A binder to this helical site on the flagellar protein FliJ from Duganella faces a mixed surface, where nonpolar side chains lie among polar and charged ones. It has to cover the greasy groups without burying charges that lack a partner. All structures and outcomes here were computed predictions, and none came from an assay.

Target sequence: MGARQFQYPLQPIAAQRQWALDALLLELNECNQALAQRHSECQAAREQVAQLTAAWREQALRGTALRADQHALWSGYLLDCRQRQANLEQALASLQEARDGLVEQVSVAQRALDAMDKHRVGLQREFVKAGLSAEFKSADDQWGVLQTIRSRDGD

Starting binder, a 68-residue miniprotein: SRRRRRRLLRRAWEANRAAAEAARRMIRSLEESGGEEEIHGYTLSELRAMLDENLAKMESIERWLEEN

The starting design had no reliably predicted binding position. Every edit below was made in the binder.

## Mutant 1: E37D/N54P

Following E37D/N54P, the target was predicted to be bound far better than by the starting design, and this mutant became the current lead. The binder now had a defined placement, yet neither Asp37 in its loop nor Pro54 in its second helix touched the target consistently. The effect may have come through the binder's own shape, but the contacts did not explain it or separate the edits.

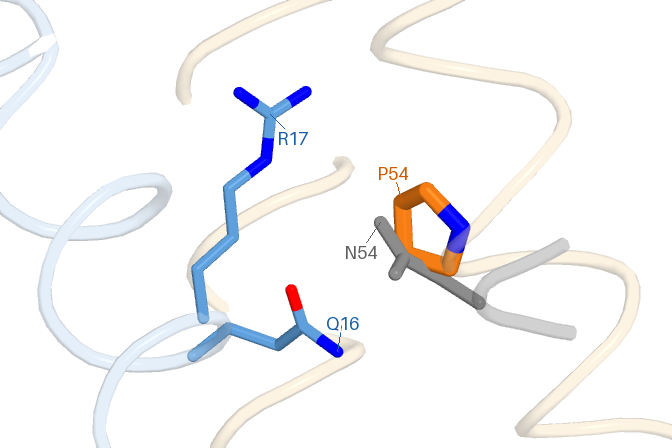
N54P near target Gln16 and Arg17, with the old side chain gray, the new one orange and target residues blue. Each close-up shows one of several predicted models, with close polar atoms joined by dashes; the text goes by what most predictions agree on, which may be fewer bonds.

## Mutant 2: A18Q

With A18Q, the binder was expected to bind less tightly than the current lead. Alanine and glutamine at this first-helix position both only grazed target Pro12. Elsewhere, binder His40 lost its packing against target Leu123, which may have mattered, though the link to the edit was unclear.

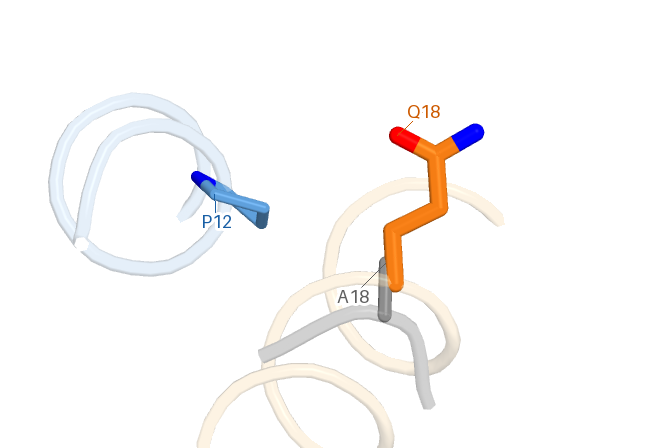
A18Q beside target Pro12.

## Mutant 3: L8I

In the computational screen, L8I was predicted to leave binding about unchanged, and it was not kept. Leucine in the binder's first helix had just brushed target Trp19, and isoleucine made no lasting contact. Apparently there was little to lose.

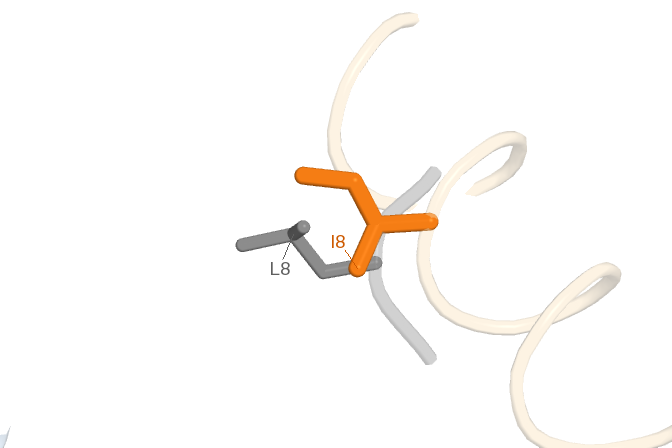
L8I, with no target residue close enough to be drawn.

## Mutant 4: L8Y/A23P/Y42W

Following L8Y/A23P/Y42W, predicted binding was far worse than for the current lead, and the binder had no dependable placement. Its Leu8 and Ala23 had lightly touched target Trp19 and Ile13, respectively, while its Tyr42 had rested on target Leu10 and His119. Proline lacks a backbone NH and could have disrupted the first helix, but no single edit could be blamed.

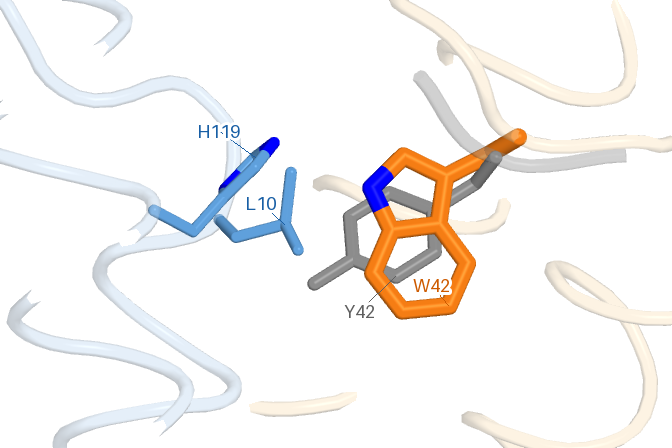
Y42W laid onto the earlier design's pose, with target Leu10 and His119.

## Mutant 5: L8F/L9M/N16S

With L8F/L9M/N16S, the binder was expected to bind more tightly, and it became the current lead. Where leucine had skimmed target Trp19, Phe8 packed against Trp19, Asp22 and Ala23. Binder Met9 made no stable contact, and Ser16 gave up asparagine's hydrogen bond and packing with target Gln16.

Binder Arg5 also gained a salt bridge to target Glu30, and binder Arg11 and Ala15 settled against Trp19. The broad phenyl ring was a plausible source of the gain, although it was not tested alone.

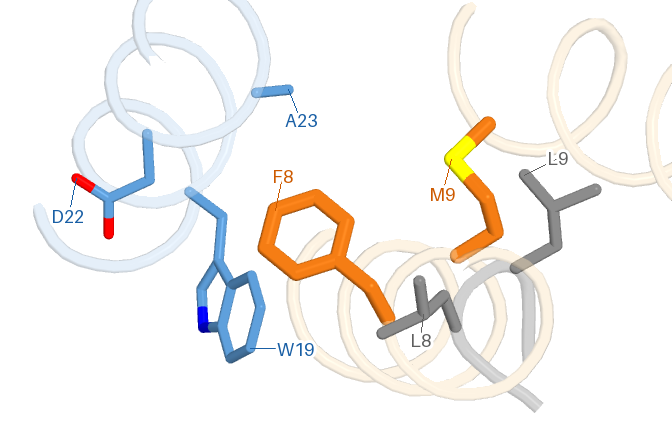
L8F and L9M with target Trp19, Asp22 and Ala23.

## Mutant 6: F8V/R25V

F8V/R25V was predicted to weaken binding relative to the current lead. Valine lost Phe8's packing on target Trp19, Asp22 and Ala23, probably because it was too short, and Val25 lost arginine's faint touch on target Pro12. The salt bridge from binder Arg5 and the packing from binder Ala15 to Trp19 also disappeared. More contact was lost at position 8, but either edit could have contributed.

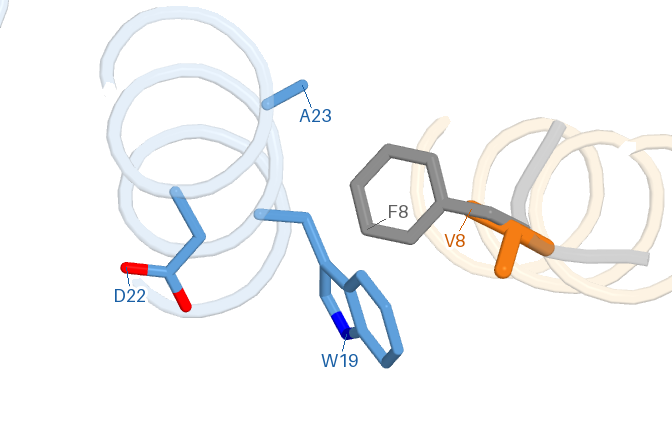
F8V with target Trp19, Asp22 and Ala23.

## Mutant 7: F8W

Following F8W, the target was predicted to be bound about as well as by the current lead, so Phe8 stayed. Tryptophan still covered target Trp19 and Ala23, though not Asp22. Binder Arg5 lost its salt bridge, Ala15 left target Trp19, and His40 left target Leu10. Those contacts seemed dispensable, at least with a large ring at position 8.

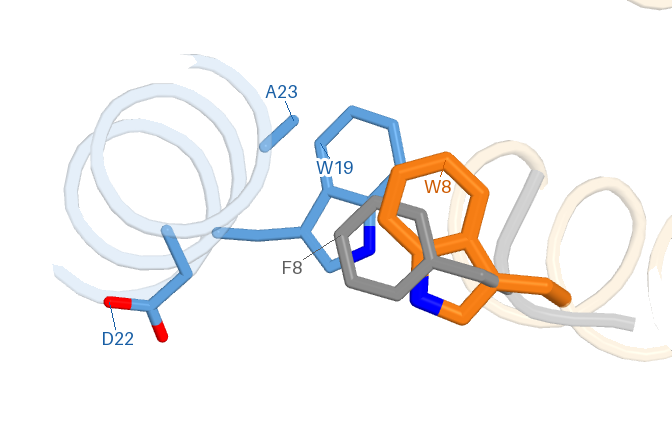
F8W with target Trp19, Asp22 and Ala23.

## Mutant 8: A19H/Y42E/E53R

With A19H/Y42E/E53R, the binder was expected to bind far less tightly, and no credible complex emerged. Binder Ala19 had fitted against target Ile13 and Gln16, Tyr42 had covered target Leu10 and His119, and Glu53 had paired with target Arg17. Crowding by histidine, a carboxylate beside leucine, and repulsion between arginines were all possible causes.

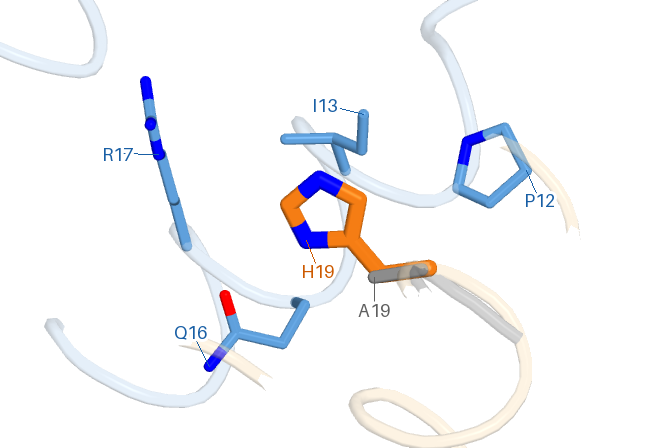
A19H laid onto the earlier design's pose, with target Pro12, Ile13, Gln16 and Arg17.

## Mutant 9: A15P

A15P was predicted to leave binding essentially unchanged and was not carried forward. Proline packed against target Gln16 and Trp19 as alanine had. Its compact ring apparently fitted here, despite its usual cost to a helix.

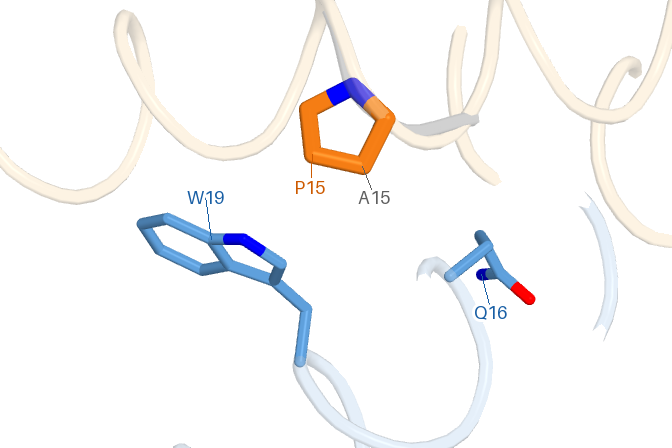
A15P with target Gln16 and Trp19.

## Mutant 10: F8W/S16P/Y42W

Following F8W/S16P/Y42W, modelled binding fell far below that of the current lead, and the binder's placement became uncertain. Binder Ser16 had only brushed target Gln16, while Phe8 and Tyr42 had provided aromatic packing. Since F8W alone was tolerated, suspicion fell on the mid-helix proline, the larger loop ring, or the combination.

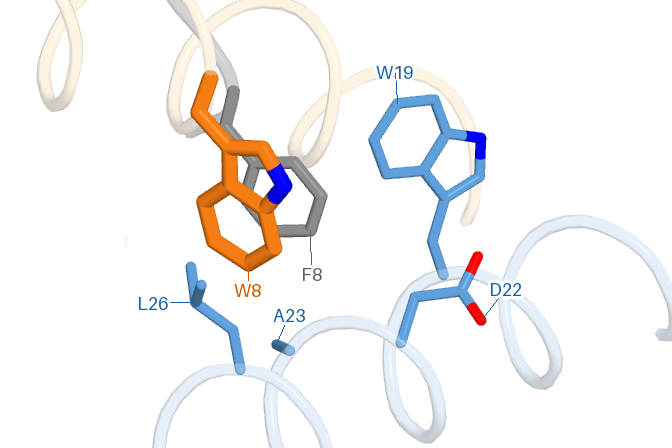
F8W laid onto the earlier design's pose, with target Trp19, Asp22, Ala23 and Leu26.

## Mutant 11: H40M/E53Y

With H40M/E53Y, the binder was expected to bind far less tightly. In its loop, Met40 kept the backbone hydrogen bond to target His119 and the packing on Pro9 and Leu123, but traded Leu10 for packing on His119. Binder Tyr53 lay against target Gln16 and Arg17, without glutamate's salt bridge.

Binder Ala22 gained target Ile13, while Phe8 lost target Asp22 and Met50 lost target Leu10. The missing charge pair was a plausible cause, though not an isolated one.

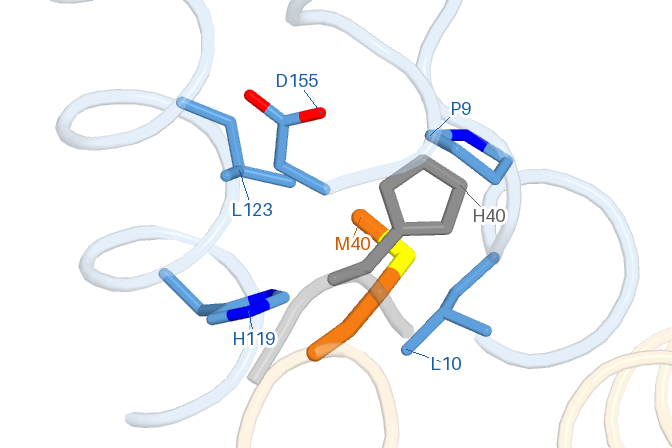
H40M with target Pro9, Leu10, His119, Leu123 and Asp155.

## Mutant 12: A15S/M26G/E53R

A15S/M26G/E53R was predicted to weaken binding greatly, leaving no trustworthy placement. Binder position 15 became polar beside target Gln16 and Trp19, and glycine removed the Met26 side chain that had covered target Leu10. Position 53 again turned positive opposite target Arg17. Every mutant that replaced Glu53 had fared far worse, although each carried other edits too.

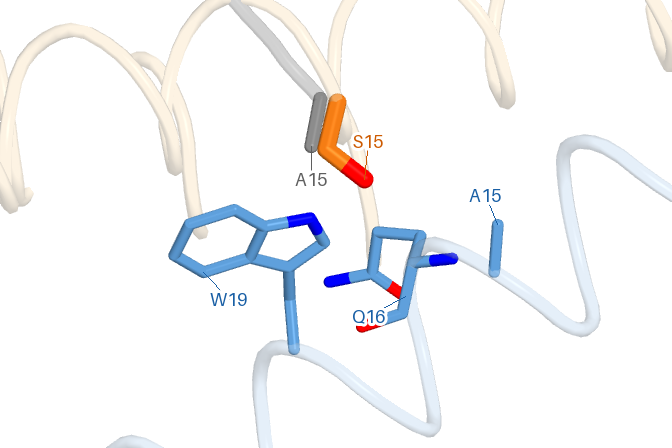
Binder edit A15S with target Ala15, Gln16 and Trp19.

## Mutant 13: A12G

Following A12G, the target was predicted to be bound better, and this mutant became the current lead. Binder position 12 only grazed target Trp19 before and after, but its neighbours' contacts shifted. Phe8 gained a backbone hydrogen bond to Trp19, Met9 packed on that ring, and Ser16 hydrogen-bonded to target Gln16, while binder Arg11 and Ala15 left Trp19. Removing a methyl group may have let the indole nestle closer to the helix backbone.

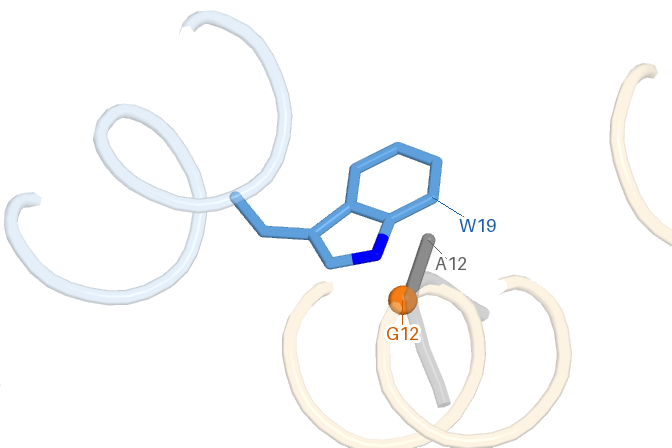
A12G beside target Trp19.

## Mutant 14: F8G/Y42W

With F8G/Y42W, the binder was expected to bind less tightly than the current lead. Gly8 kept the backbone hydrogen bond to target Trp19 but lost all packing on Trp19, Asp22, Ala23 and Leu26. Binder Trp42 still covered target Leu10 and His119 and added a hydrogen bond to His119. Losing the phenyl ring therefore seemed the likelier cause, and Trp42 evidently did not always prevent a defined complex.

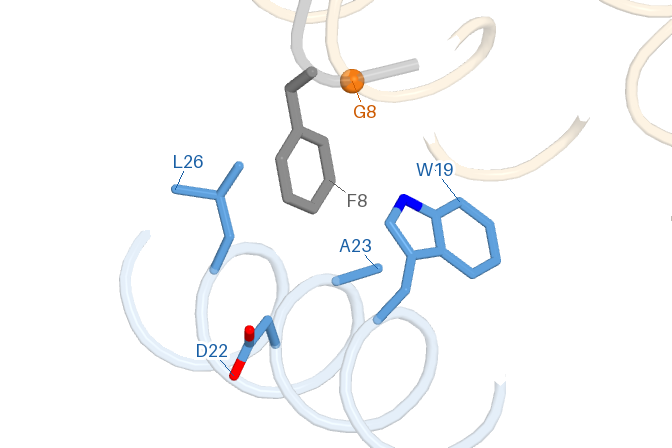
F8G with target Trp19, Asp22, Ala23 and Leu26.

## Mutant 15: A18K

A18K was predicted to leave binding about the same and was not adopted. Lysine, like alanine, made only glancing contact with target Pro12. Size alone thus could not account for the earlier result with glutamine.

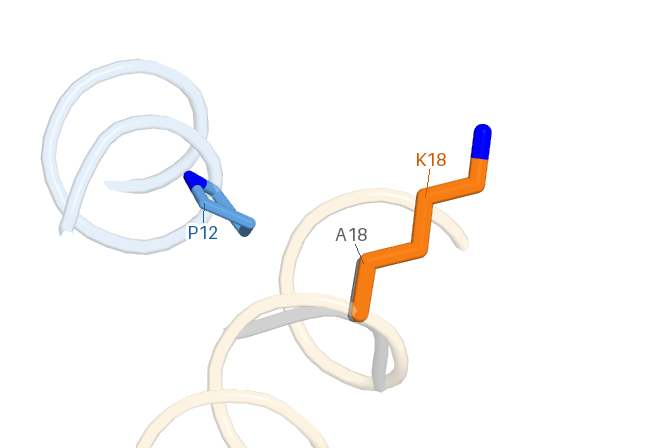
A18K beside target Pro12.

## Mutant 16: G12V/H40A/I61L

Following G12V/H40A/I61L, predicted binding was far worse than for the current lead. Binder Val12 packed on target Trp19, and Arg11 and Ala15 returned to that ring. However, Phe8 lost its backbone hydrogen bond and its contact with target Leu26, and Met9 left Trp19, largely reversing the shift seen with glycine.

Binder Ala40 kept its backbone hydrogen bond to target His119 but lost Pro9 and Leu123, and Leu61 lost isoleucine's contact with Trp19. Any of these losses could have contributed.

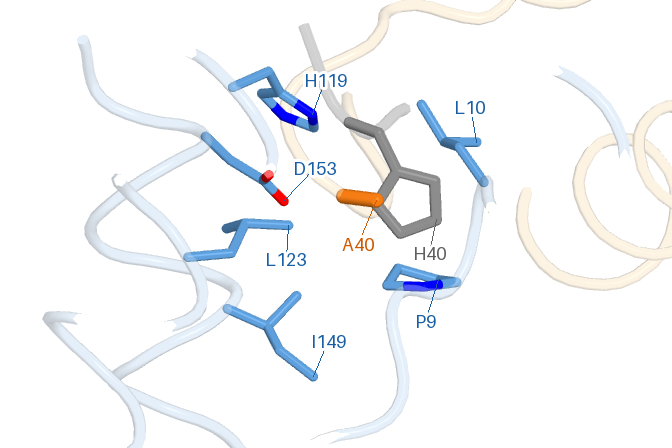
H40A with target Pro9, Leu10, His119, Leu123, Ile149 and Asp153.

## What the predictions favored

The best design overall was mutant 13, carrying L8F/L9M/A12G/N16S/E37D/N54P. It had a confidently modelled interface and was predicted to bind far better than the start.

Final sequence: SRRRRRRFMRRGWEASRAAAEAARRMIRSLEESGGEDEIHGYTLSELRAMLDEPLAKMESIERWLEEN

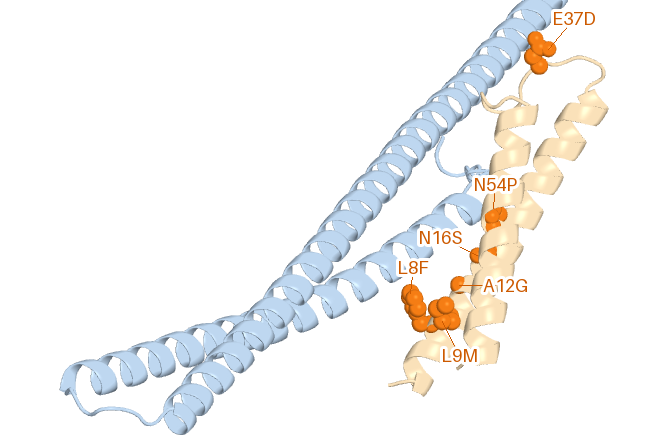
The final complex, with the target pale blue, the binder pale orange and side chains that differ from the start as orange spheres.

Around target Trp19, the predictions favored a large aromatic at binder position 8, either phenylalanine or tryptophan, and glycine at position 12. Binder Met9, Lys57 and Ile61 supplied further packing on that ring. Target Gln16 took a hydrogen bond from binder Ser16 and packing from the small Ala15 and Ala19.

Target Leu10 was covered by binder Met26, Tyr42 and Met50, suggesting a preference for sizeable nonpolar or aromatic groups. Binder His40 spanned target Pro9 and Leu123 while its backbone bonded to His119. The predictions also favored keeping Glu53 opposite target Arg17, whereas the salt bridge from binder Arg5 to target Glu30 appeared optional.

On evidence mostly from combined edits, the binder changes to avoid were a small side chain at position 8, bulk at 12 or 19, proline at 16 or 23, trimming Met26 or His40, and removing the negative charge at 53.